Biochemist: The target is a PqqD family protein from an Acidobacteriota bacterium: MQYFIRSESVVSRVIAGETLIIPVRKGVGDLASIYSLNPVATVIWQAIQQPCHKQEIVTAIEQEFAGDRQQIEHDVDSFLDEMHSAGLIAPVEPRALGVSA

The starting binder is an antibody Fv: VH: QVQLVESGGGLVKPGGSLRLSCAASGFTFSNNGMNWVRQAPGKGLEWVGRIRSKDYGYTTDHAAPVKGRFAISRDDSENTLYLQMNSLKTEDTAVYYCTTFTVSGRFILVIDFDVWGQGTMVTVSS VL: DIQMTQSPSSLSASVGDRVTITCRAGQSTEGLYNWYQQKPGKAPKLLIYADDFLQSGVPSRFSGSGSGTDFTLTISSLQREDFATYYCQQLDEYWSFGGGTKVEIK

Folding the sequences together gives this model.
Amino acid sequence: MQYFIRSESVVSRVIAGETLIIPVRKGVGDLASIYSLNPVATVIWQAIQQPCHKQEIVTAIEQEFAGDRQQIEHDVDSFLDEMHSAGLIAPVEPRALGVSA
Amino acid sequence: QVQLVESGGGLVKPGGSLRLSCAASGFTFSNNGMNWVRQAPGKGLEWVGRIRSKDYGYTTDHAAPVKGRFAISRDDSENTLYLQMNSLKTEDTAVYYCTTFTVSGRFILVIDFDVWGQGTMVTVSS
Amino acid sequence: DIQMTQSPSSLSASVGDRVTITCRAGQSTEGLYNWYQQKPGKAPKLLIYADDFLQSGVPSRFSGSGSGTDFTLTISSLQREDFATYYCQQLDEYWSFGGGTKVEIK
């Protein structure tokens, strides 16, 4: 069972009701991107305020949006892949969190 | 090429109405919130209002001086932003710009850069 | 509603001078600050975004700094093409612009 956490290399702010992800400045070369999360991505981001596994994320989306659970699970997979590839989240092992599988 | 082009400016009497258009190209218009900014001759920049993307239900906000008189709308199928101006006053005389920070992507949207049109002049005079 | 005070409103400078323009918000917020350059008859052009990030294609002599309520645009060595009007902008609930700073040839 895989858990996800927010990257320590970014922070988030809510600007005009939209969630922006801003890189933490760490040195020379300020080429890091700023991201805006769509409403679905925002729910996922908020769920990951604490370490969170995929099924908890799916549940959070079911509470906010209409949809078939199987389709929501598929869409969540795609979203998590996109966020991980962008460096916004990272997988973490349950043992590192003190949680039994 | 990313571009915004305003049109519809002109001379109008106080109390009159005018509709401005902003044609967008070169980016995914439907993913972007859009803004109107005006500049009176010899004066600074003043935000007029905005309209959010479809993902946020096309909601609008307006600056206090224009609230209730101006209405912002959009047509995503024509990549066009509109500003309906009613009950015009002489203090509404300005160059009107449409502008945004373009975005790209699917679920997470990368903020790319600002884009501004060339502006369209509105003169409110008797 | 955030009051933005930009200073000075105008200044005269020579090529090569170091120029500093300040923008003060009436209260500290979690908003972001941008800086724009505008030449006569042209639309504004972004220089600095999100407080201190340099926009692509903008010369490195431009820099932004600040936190809390005080933000600064610095031009380390003014060039002939830098004579223009500069605006700060806060992005928070709404957009707010400073009053502008006109940089003129001495």
């Amino acid at each position: 069972m895989q858990y996800f956490i927010r990257s320590e290399s970014v922070v988030s702010r809510v600007i005009a009701g939209e969630t922006l992800i801003i890189p933490v400045r760490k040195g020379v070369g300020d080429l890091a991107s700023i991201y805006s999360l769509n409403p679905v991505a925002t729910v996922i981001w908020q769920a990951i305020q604490q370490p969170c596994h995929k099924q908890e994320i799916v549940t959070a989306i079911e509470q906010e949006f209409a949809g078939d659970r199987q389709q929501i699970e598929h869409d969540v997979d795609s979203f998590l892949d996109e966020m991980h590839s962008a460096g916004l989240i990272a997988p973490v092992e349950p043992r590192a969190l003190g949680v039994s599988a | 090429q990313v571009q915004l082009v305003e049109s519809g400016g002109g001379l109008v009497k106080p109390g009159g109405s005018l509709r401005l258009s902003c044609a967008a190209s070169g980016f995914t218009f439907s993913n972007n919130g859009m803004n109107w900014v005006r500049q009176a001759p010899g004066k600074g920049l003043e935000w007029v209002g905005r309209i959010r993307s479809k993902d946020y239900g096309y909601t609008t906000d307006h600056a206090a001086p224009v609230k209730g008189r101006f209405a912002i709308s959009r047509d995503d199928s024509e990549n066009t932003l509109y500003l309906q101006m009613n009950s015009l006053k002489t203090e509404d005389t300005a160059v009107y710009y449409c502008t945004t920070f373009t975005v790209s992507g699917r679920f997470i949207l990368v903020i790319d850069f600002d884009v501004w049109g060339q502006g369209t002049m509105v003169t409110v005079s008797s | 509603d955030i009051q933005m005070t930009q200073s000075p409103s105008s200044l005269s400078a020579s090529v090569g001078d170091r120029v500093t323009i300040t923008c003060r918000a009436g209260q500290s917020t979690e908003g972001l600050y941008n800086w724009y350059q505008q030449k006569p008859g042209k639309a504004p052009k972004l220089l600095i975004y999100a407080d201190d990030f340099l926009q692509s294609g903008v010369p490195s002599r431009f820099s932004g700094s600040g936190s809390g309520t005080d933000f600064t645009l610095t031009i380390s060595s003014l060039q002939r093409e830098d004579f223009a009007t500069y605006y700060c902008q806060q992005l928070d609930e709404y957009w707010s612009f400073g009053g502008g700073t006109k940089v003129e040839i001495k």

Where do they meet?

Structural biologist: Along the target's strand at I34 to L37, neighboring strand residues such as I22, and helical residues including P39, F79 and E82. Binder residues carry HC or LC for heavy or light chain, numbered sequentially along each; unprefixed residues are the target's. In CDR-H3, HC F107, HC L109 and HC I111 pair backbone to backbone with N38, S36 and I34. CDR-H2 meets E18 and P39, while the light chain lies near I22 and I34. Every structure and binding effect here is computed from a modelled interface, not measured.

Biochemist: What do HC R106W and HC D112E do?

Structural biologist: Together they are predicted to improve binding, giving a new working design. In CDR-H3, the arginine only grazes N38 and E82, whereas tryptophan lies against F79 and makes a backbone hydrogen bond to N38. HC F107 gains V40, A41 and I44, though HC I108 loses F79. HC 112 has no steady contact either way, so tryptophan is the likelier contributor, but neither substitution is isolated.

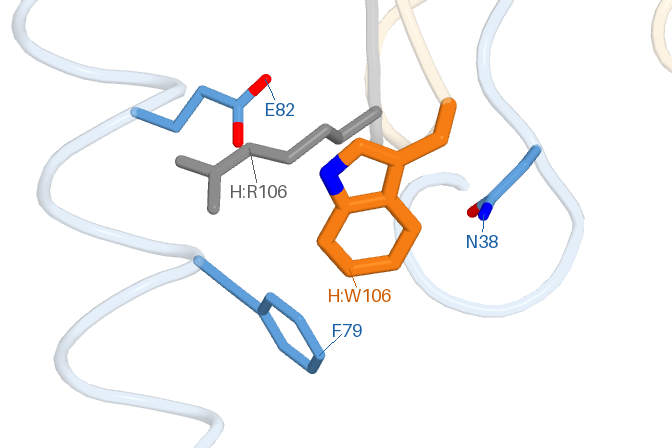
HC R106W near N38, F79 and E82, with the old side chain gray, the new one orange and target residues blue. Only one of the repeated predictions is pictured each time, with dashes for its possible hydrogen bonds; only those that persist from model to model count as bonds in the text.

Biochemist: And HC L109K, HC V110K and LC L32I?

Structural biologist: This design scores above the working design and replaces it. HC K109 keeps leucine's backbone pairing and contact with S36, while HC K110 adds S33 to valine's Y35. Lysine's long hydrocarbon stem may supply packing while its charge stays solvated. In CDR-L1, LC I32 loses R13 and loosens at I22. The three share the credit.

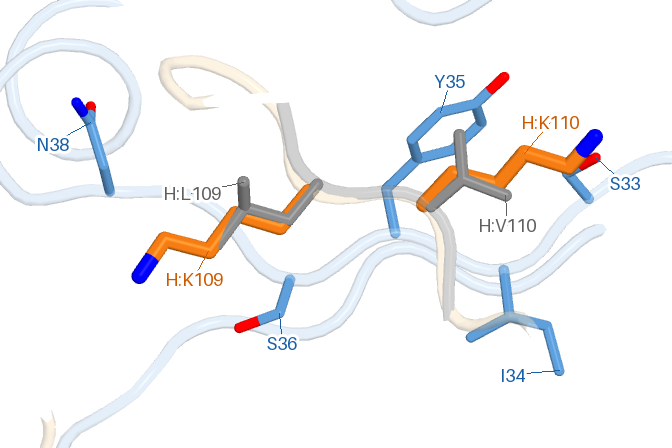
HC L109K and HC V110K beside S33, Y35 and S36.

Biochemist: What about HC R50Y with HC W106H?

Structural biologist: Predicted binding is about the same, so the working design stays. HC Y50 in CDR-H2 hydrogen-bonds to E18, where arginine only brushes A16, but the salt bridge from HC R52 to E18 disappears, perhaps an even trade. Histidine preserves tryptophan's backbone bond to N38.

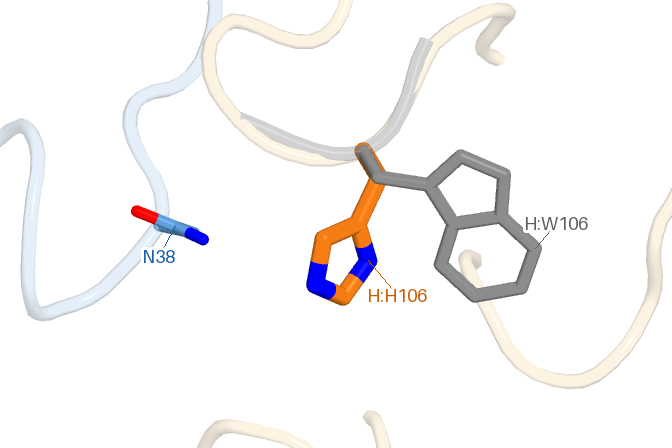
HC W106H next to N38.

Biochemist: How do LC G31L, LC Y49F and LC D52S fare?

Structural biologist: They score level with the working design and are not kept. LC 31 remains marginal at I15, and serine in CDR-L2 loosens aspartate's contact with K26. Framework position LC 49 meets I34 with either ring, suggesting its hydroxyl is dispensable.

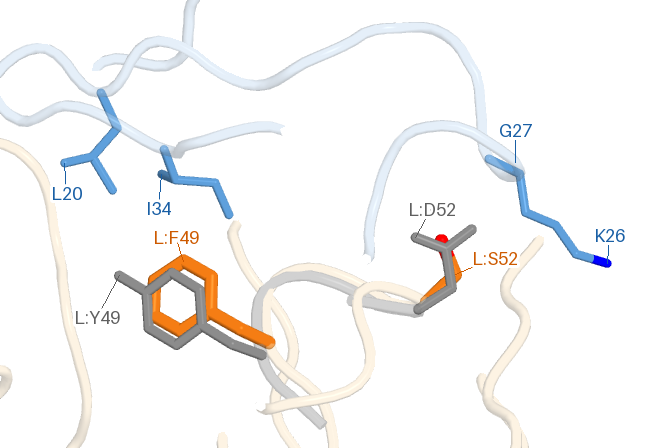
LC Y49F and LC D52S near K26 and I34.

Biochemist: And HC F107E, LC E30T and LC L91A?

Structural biologist: That combination is computed to be unfavorable and is dropped. HC F107 nestles among V40, A41, I44, F79, E82 and M83. Glutamate keeps the backbone pairing but, of those neighbors, retains only F79, and brings negative charge close to E82. That probably outweighs a new backbone bond from LC T30 to R13. LC 91, in CDR-L3, remains peripheral.

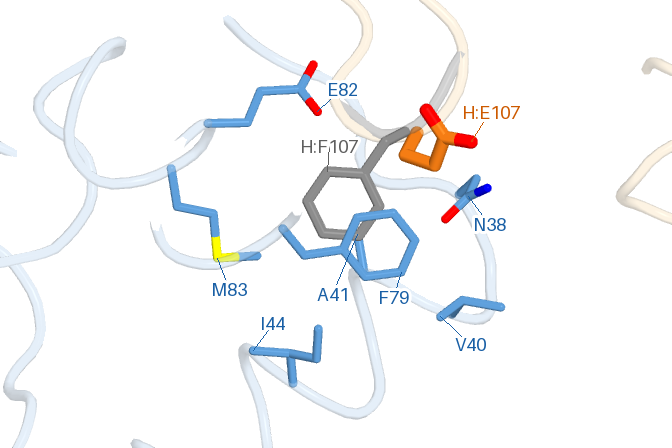
HC F107E among V40, A41, I44, F79, E82 and M83.

Biochemist: What comes of HC Y56R with HC K109H?

Structural biologist: The design is predicted to bind worse, so neither stays. Arginine forms a salt bridge with E18 and keeps the hydrogen bond to the L37 backbone, but gives up tyrosine's contacts with N38 and P39. Histidine holds S36 as lysine does, although nearby backbone bonds to N38 rearrange. Losing a ring against proline may be part of the cost.

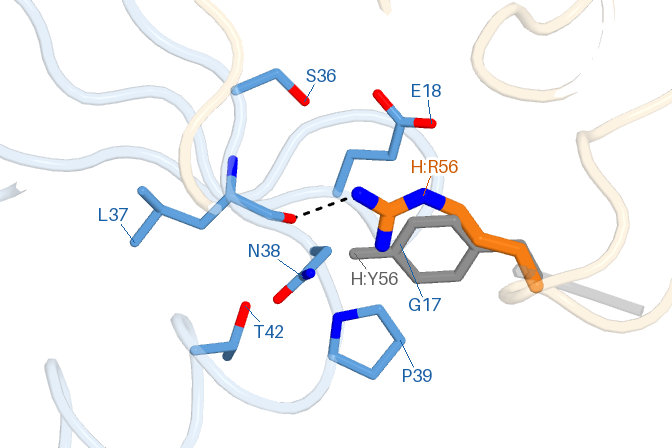
HC Y56R beside E18, L37, N38 and P39.

Biochemist: And HC Y56H, HC F107V and HC K109E?

Structural biologist: This is expected to be a much weaker binder and is set aside. Histidine keeps E18 but loses L37, N38 and P39. Valine reaches A41 and F79 but no longer V40, I44 or M83. Glutamate holds S36 only through the backbone. Packing thins in several places at once, which may explain the large drop.

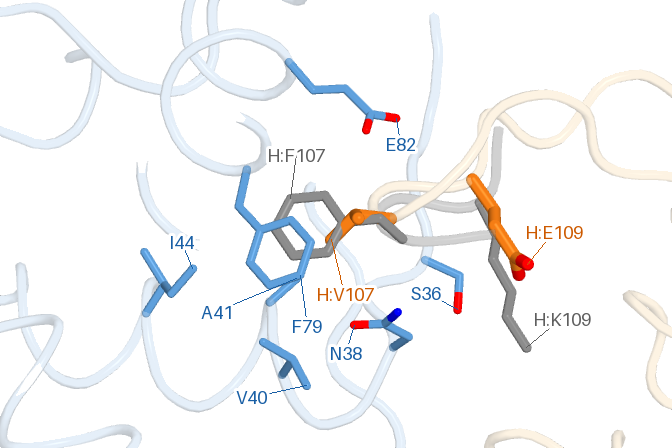
HC F107V and HC K109E with S36, N38, A41 and F79.

Biochemist: What about HC K110L and LC F53V?

Structural biologist: They are computed to be neutral, leaving the working design unchanged. Leucine covers S33 and Y35 as lysine does, so charge seems unnecessary there. In CDR-L2, LC F53 touches I22, P23, K26 and I34; valine keeps only I34, at no apparent cost.

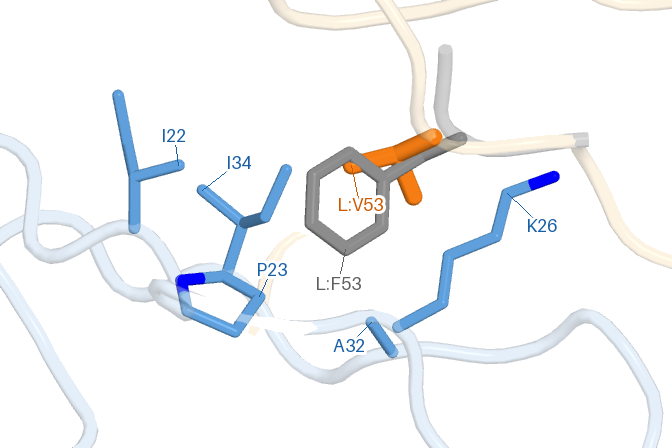
LC F53V near I22, P23, K26 and I34.

Biochemist: And LC F53L with LC D92Q?

Structural biologist: The pair scores about the same and is not adopted. Leucine also retains only I34. In CDR-L3, glutamine turns a glancing contact with A16 into a backbone hydrogen bond, without a net predicted benefit.

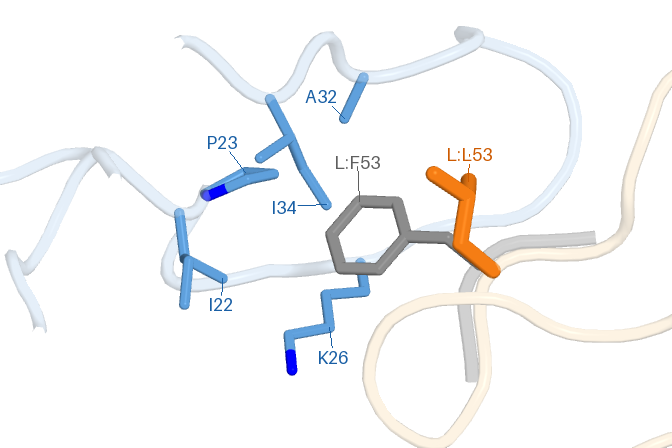
LC F53L beside I22, P23, K26 and I34.

Biochemist: How about HC K109P, LC F53I and LC E93N?

Structural biologist: They are predicted to impair binding severely and are discarded. The complex is too uncertain to assign new contacts. HC K109 pairs with the S36 backbone, and proline lacks an amide hydrogen and restricts backbone shape, so disrupted pairing is plausible. The light-chain substitutions, at positions facing I34 and A16, could also contribute.

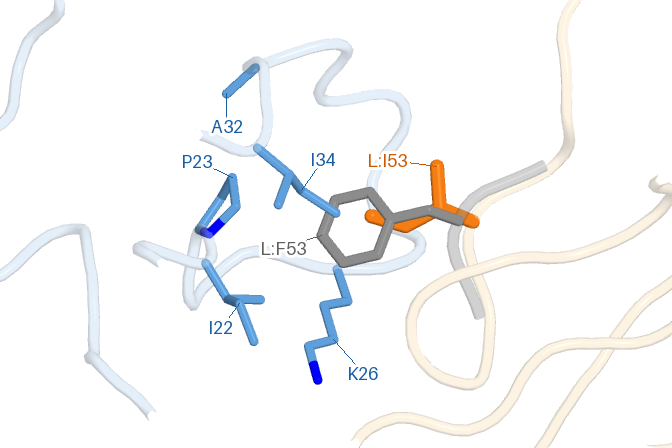
LC F53I near I22, P23 and I34, with the variant overlaid on the working design's pose.

Biochemist: What do HC F107W and HC K110Q do?

Structural biologist: This design scores below the working design, which stands. Tryptophan keeps V40, F79 and E82 and reaches D75, but loses A41, I44 and M83, as though the larger ring cannot seat as deeply. Glutamine retains lysine's contacts and adds a hydrogen bond to S33, making tryptophan the likelier cause.

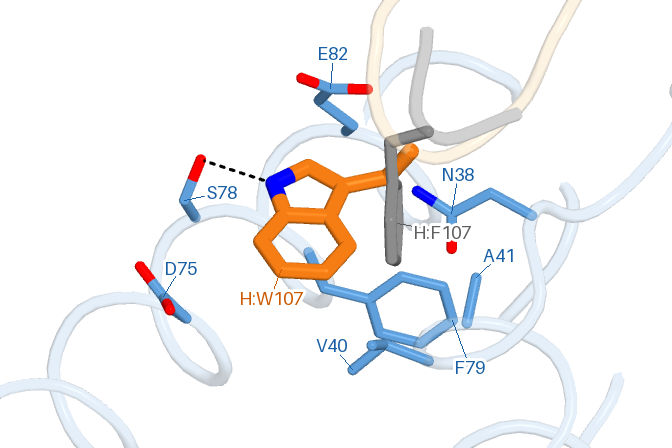
HC F107W among V40, A41, D75, F79 and E82.

Biochemist: And LC D52Y with LC F53Y?

Structural biologist: Binding is predicted to hold steady, and neither is carried forward. LC Y52 adds R25 alongside K26, while LC Y53 keeps only I34 of phenylalanine's partners. This edge of the interface appears tolerant.

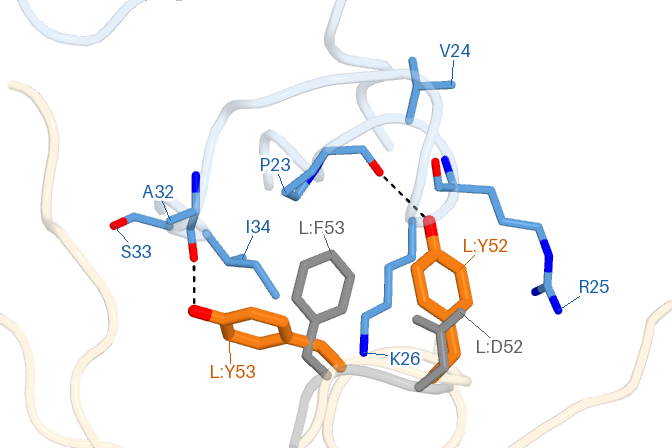
LC D52Y and LC F53Y near R25, K26 and I34.

Biochemist: What about HC F107T, HC I108T and HC K110R?

Structural biologist: Expect a weaker binder, so the working design remains. HC T107 hydrogen-bonds to E82 but abandons most of the hydrophobic pocket. HC T108 keeps Y35 and L37 while losing isoleucine's reach to M83 and L88. Arginine adds a hydrogen bond to S33. The new polar bonds apparently cannot replace the lost nonpolar burial.

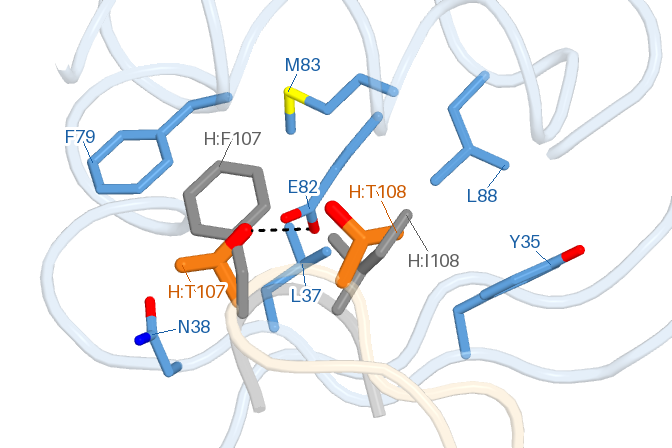
HC F107T and HC I108T with Y35, L37, F79, E82, M83 and L88.

Biochemist: And HC Y56E, HC I108V and HC I111T?

Structural biologist: The design scores far below the working design and is dropped. No reliable binding arrangement emerges, so only the old contacts offer clues. Glutamate would replace a ring beside acidic E18, valine would shorten the reach toward M83 and L88, and threonine would put a hydroxyl against I34. Any of these could hurt.

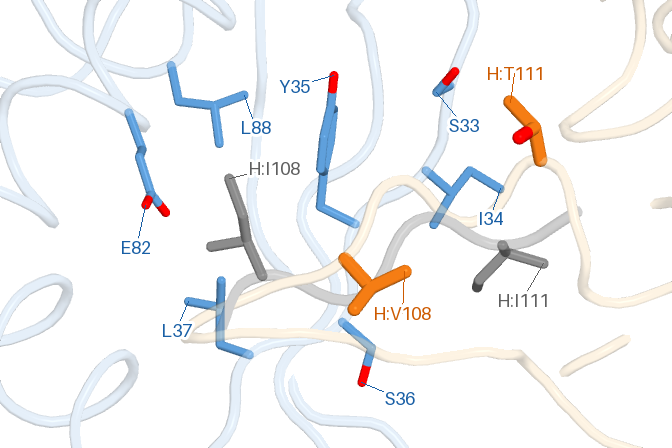
HC I108V and HC I111T near I34, Y35, L37 and L88.

Biochemist: How do HC R50E and LC D52W fare?

Structural biologist: No real change in binding is predicted, and they are left out. HC E50 sits near the like-charged E18, while tryptophan exchanges K26 for P23 and R25. The effects may be small or may cancel.

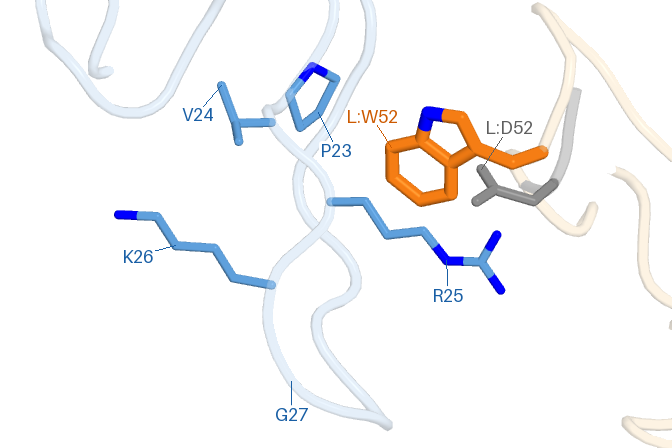
LC D52W beside P23, R25 and K26.

Biochemist: And LC D52L, LC F53V and LC L91R?

Structural biologist: They score on a par with the working design, which stays. Leucine loosens the K26 contact, valine touches just A32 and I34, and arginine, like the leucine it replaces, only skims I15. The HC R52 salt bridge to E18 also goes, so it seems inessential.

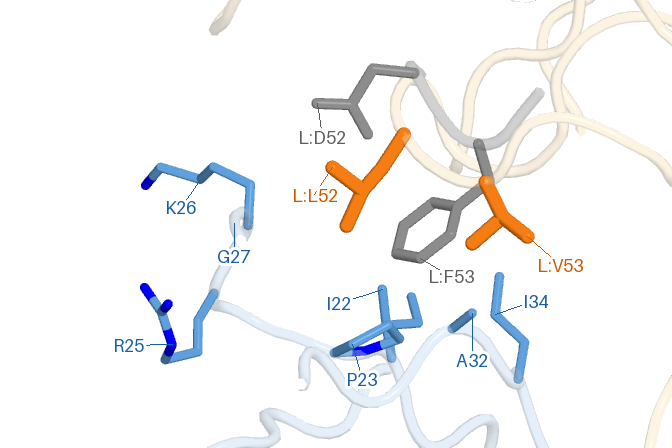
LC D52L and LC F53V near K26, A32 and I34.

Biochemist: What about HC K109A with LC L91F?

Structural biologist: The pair is computed to be unfavorable and is not kept. Alanine preserves the backbone pairing but loses lysine's packing against S36. Phenylalanine settles against I15, yet the HC R52 salt bridge and the HC W106 backbone bond to N38 disappear. Side-chain length at HC 109 may matter, though the substitutions are not separated.

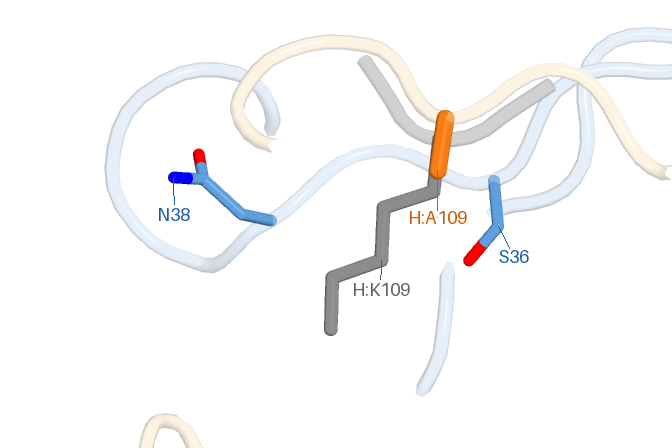
HC K109A beside S36 and N38.

Biochemist: Which design comes out best overall?

Structural biologist: The one carrying HC R106W, HC L109K, HC V110K, HC D112E and LC L32I. It is predicted to bind far better than the start, with a confidently modelled interface: VH: QVQLVESGGGLVKPGGSLRLSCAASGFTFSNNGMNWVRQAPGKGLEWVGRIRSKDYGYTTDHAAPVKGRFAISRDDSENTLYLQMNSLKTEDTAVYYCTTFTVSGWFIKKIEFDVWGQGTMVTVSS VL: DIQMTQSPSSLSASVGDRVTITCRAGQSTEGIYNWYQQKPGKAPKLLIYADDFLQSGVPSRFSGSGSGTDFTLTISSLQREDFATYYCQQLDEYWSFGGGTKVEIK

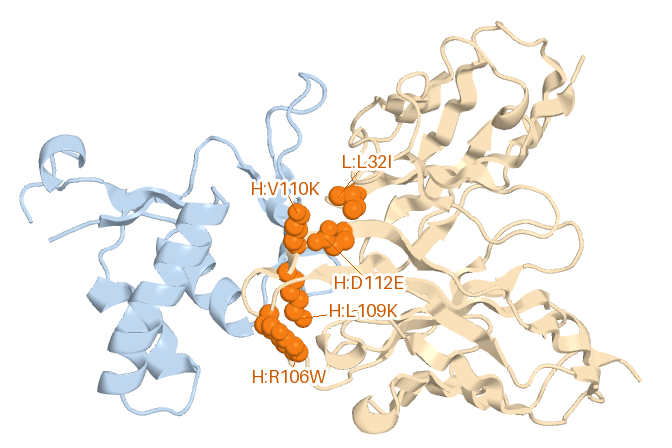
The whole final complex, with the target pale blue, the binder pale orange and side chains that differ from the start as orange spheres.

Biochemist: So what does this target want from a binder?

Structural biologist: The predictions favor a CDR-H3 that pairs with the target's backbone through HC 107, HC 109 and HC 111. They favor phenylalanine at HC 107 for the pocket between the helices, isoleucine at HC 108 and HC 111 for hydrophobic packing, and tyrosine at HC 56 against P39. An aromatic ring suits HC 106, lysine suits HC 109, and lysine or leucine serves at HC 110. LC 52 and LC 53 accept varied side chains.

Designs score lower with smaller, charged or bulkier residues at HC 107, shorter ones at HC 108, replacements for HC Y56, or proline, alanine, glutamate or histidine at HC 109. Because the substitutions come in groups, these preferences are inferences, but the predictions favor preserving backbone pairing and nonpolar fit over trading them for an extra polar bond.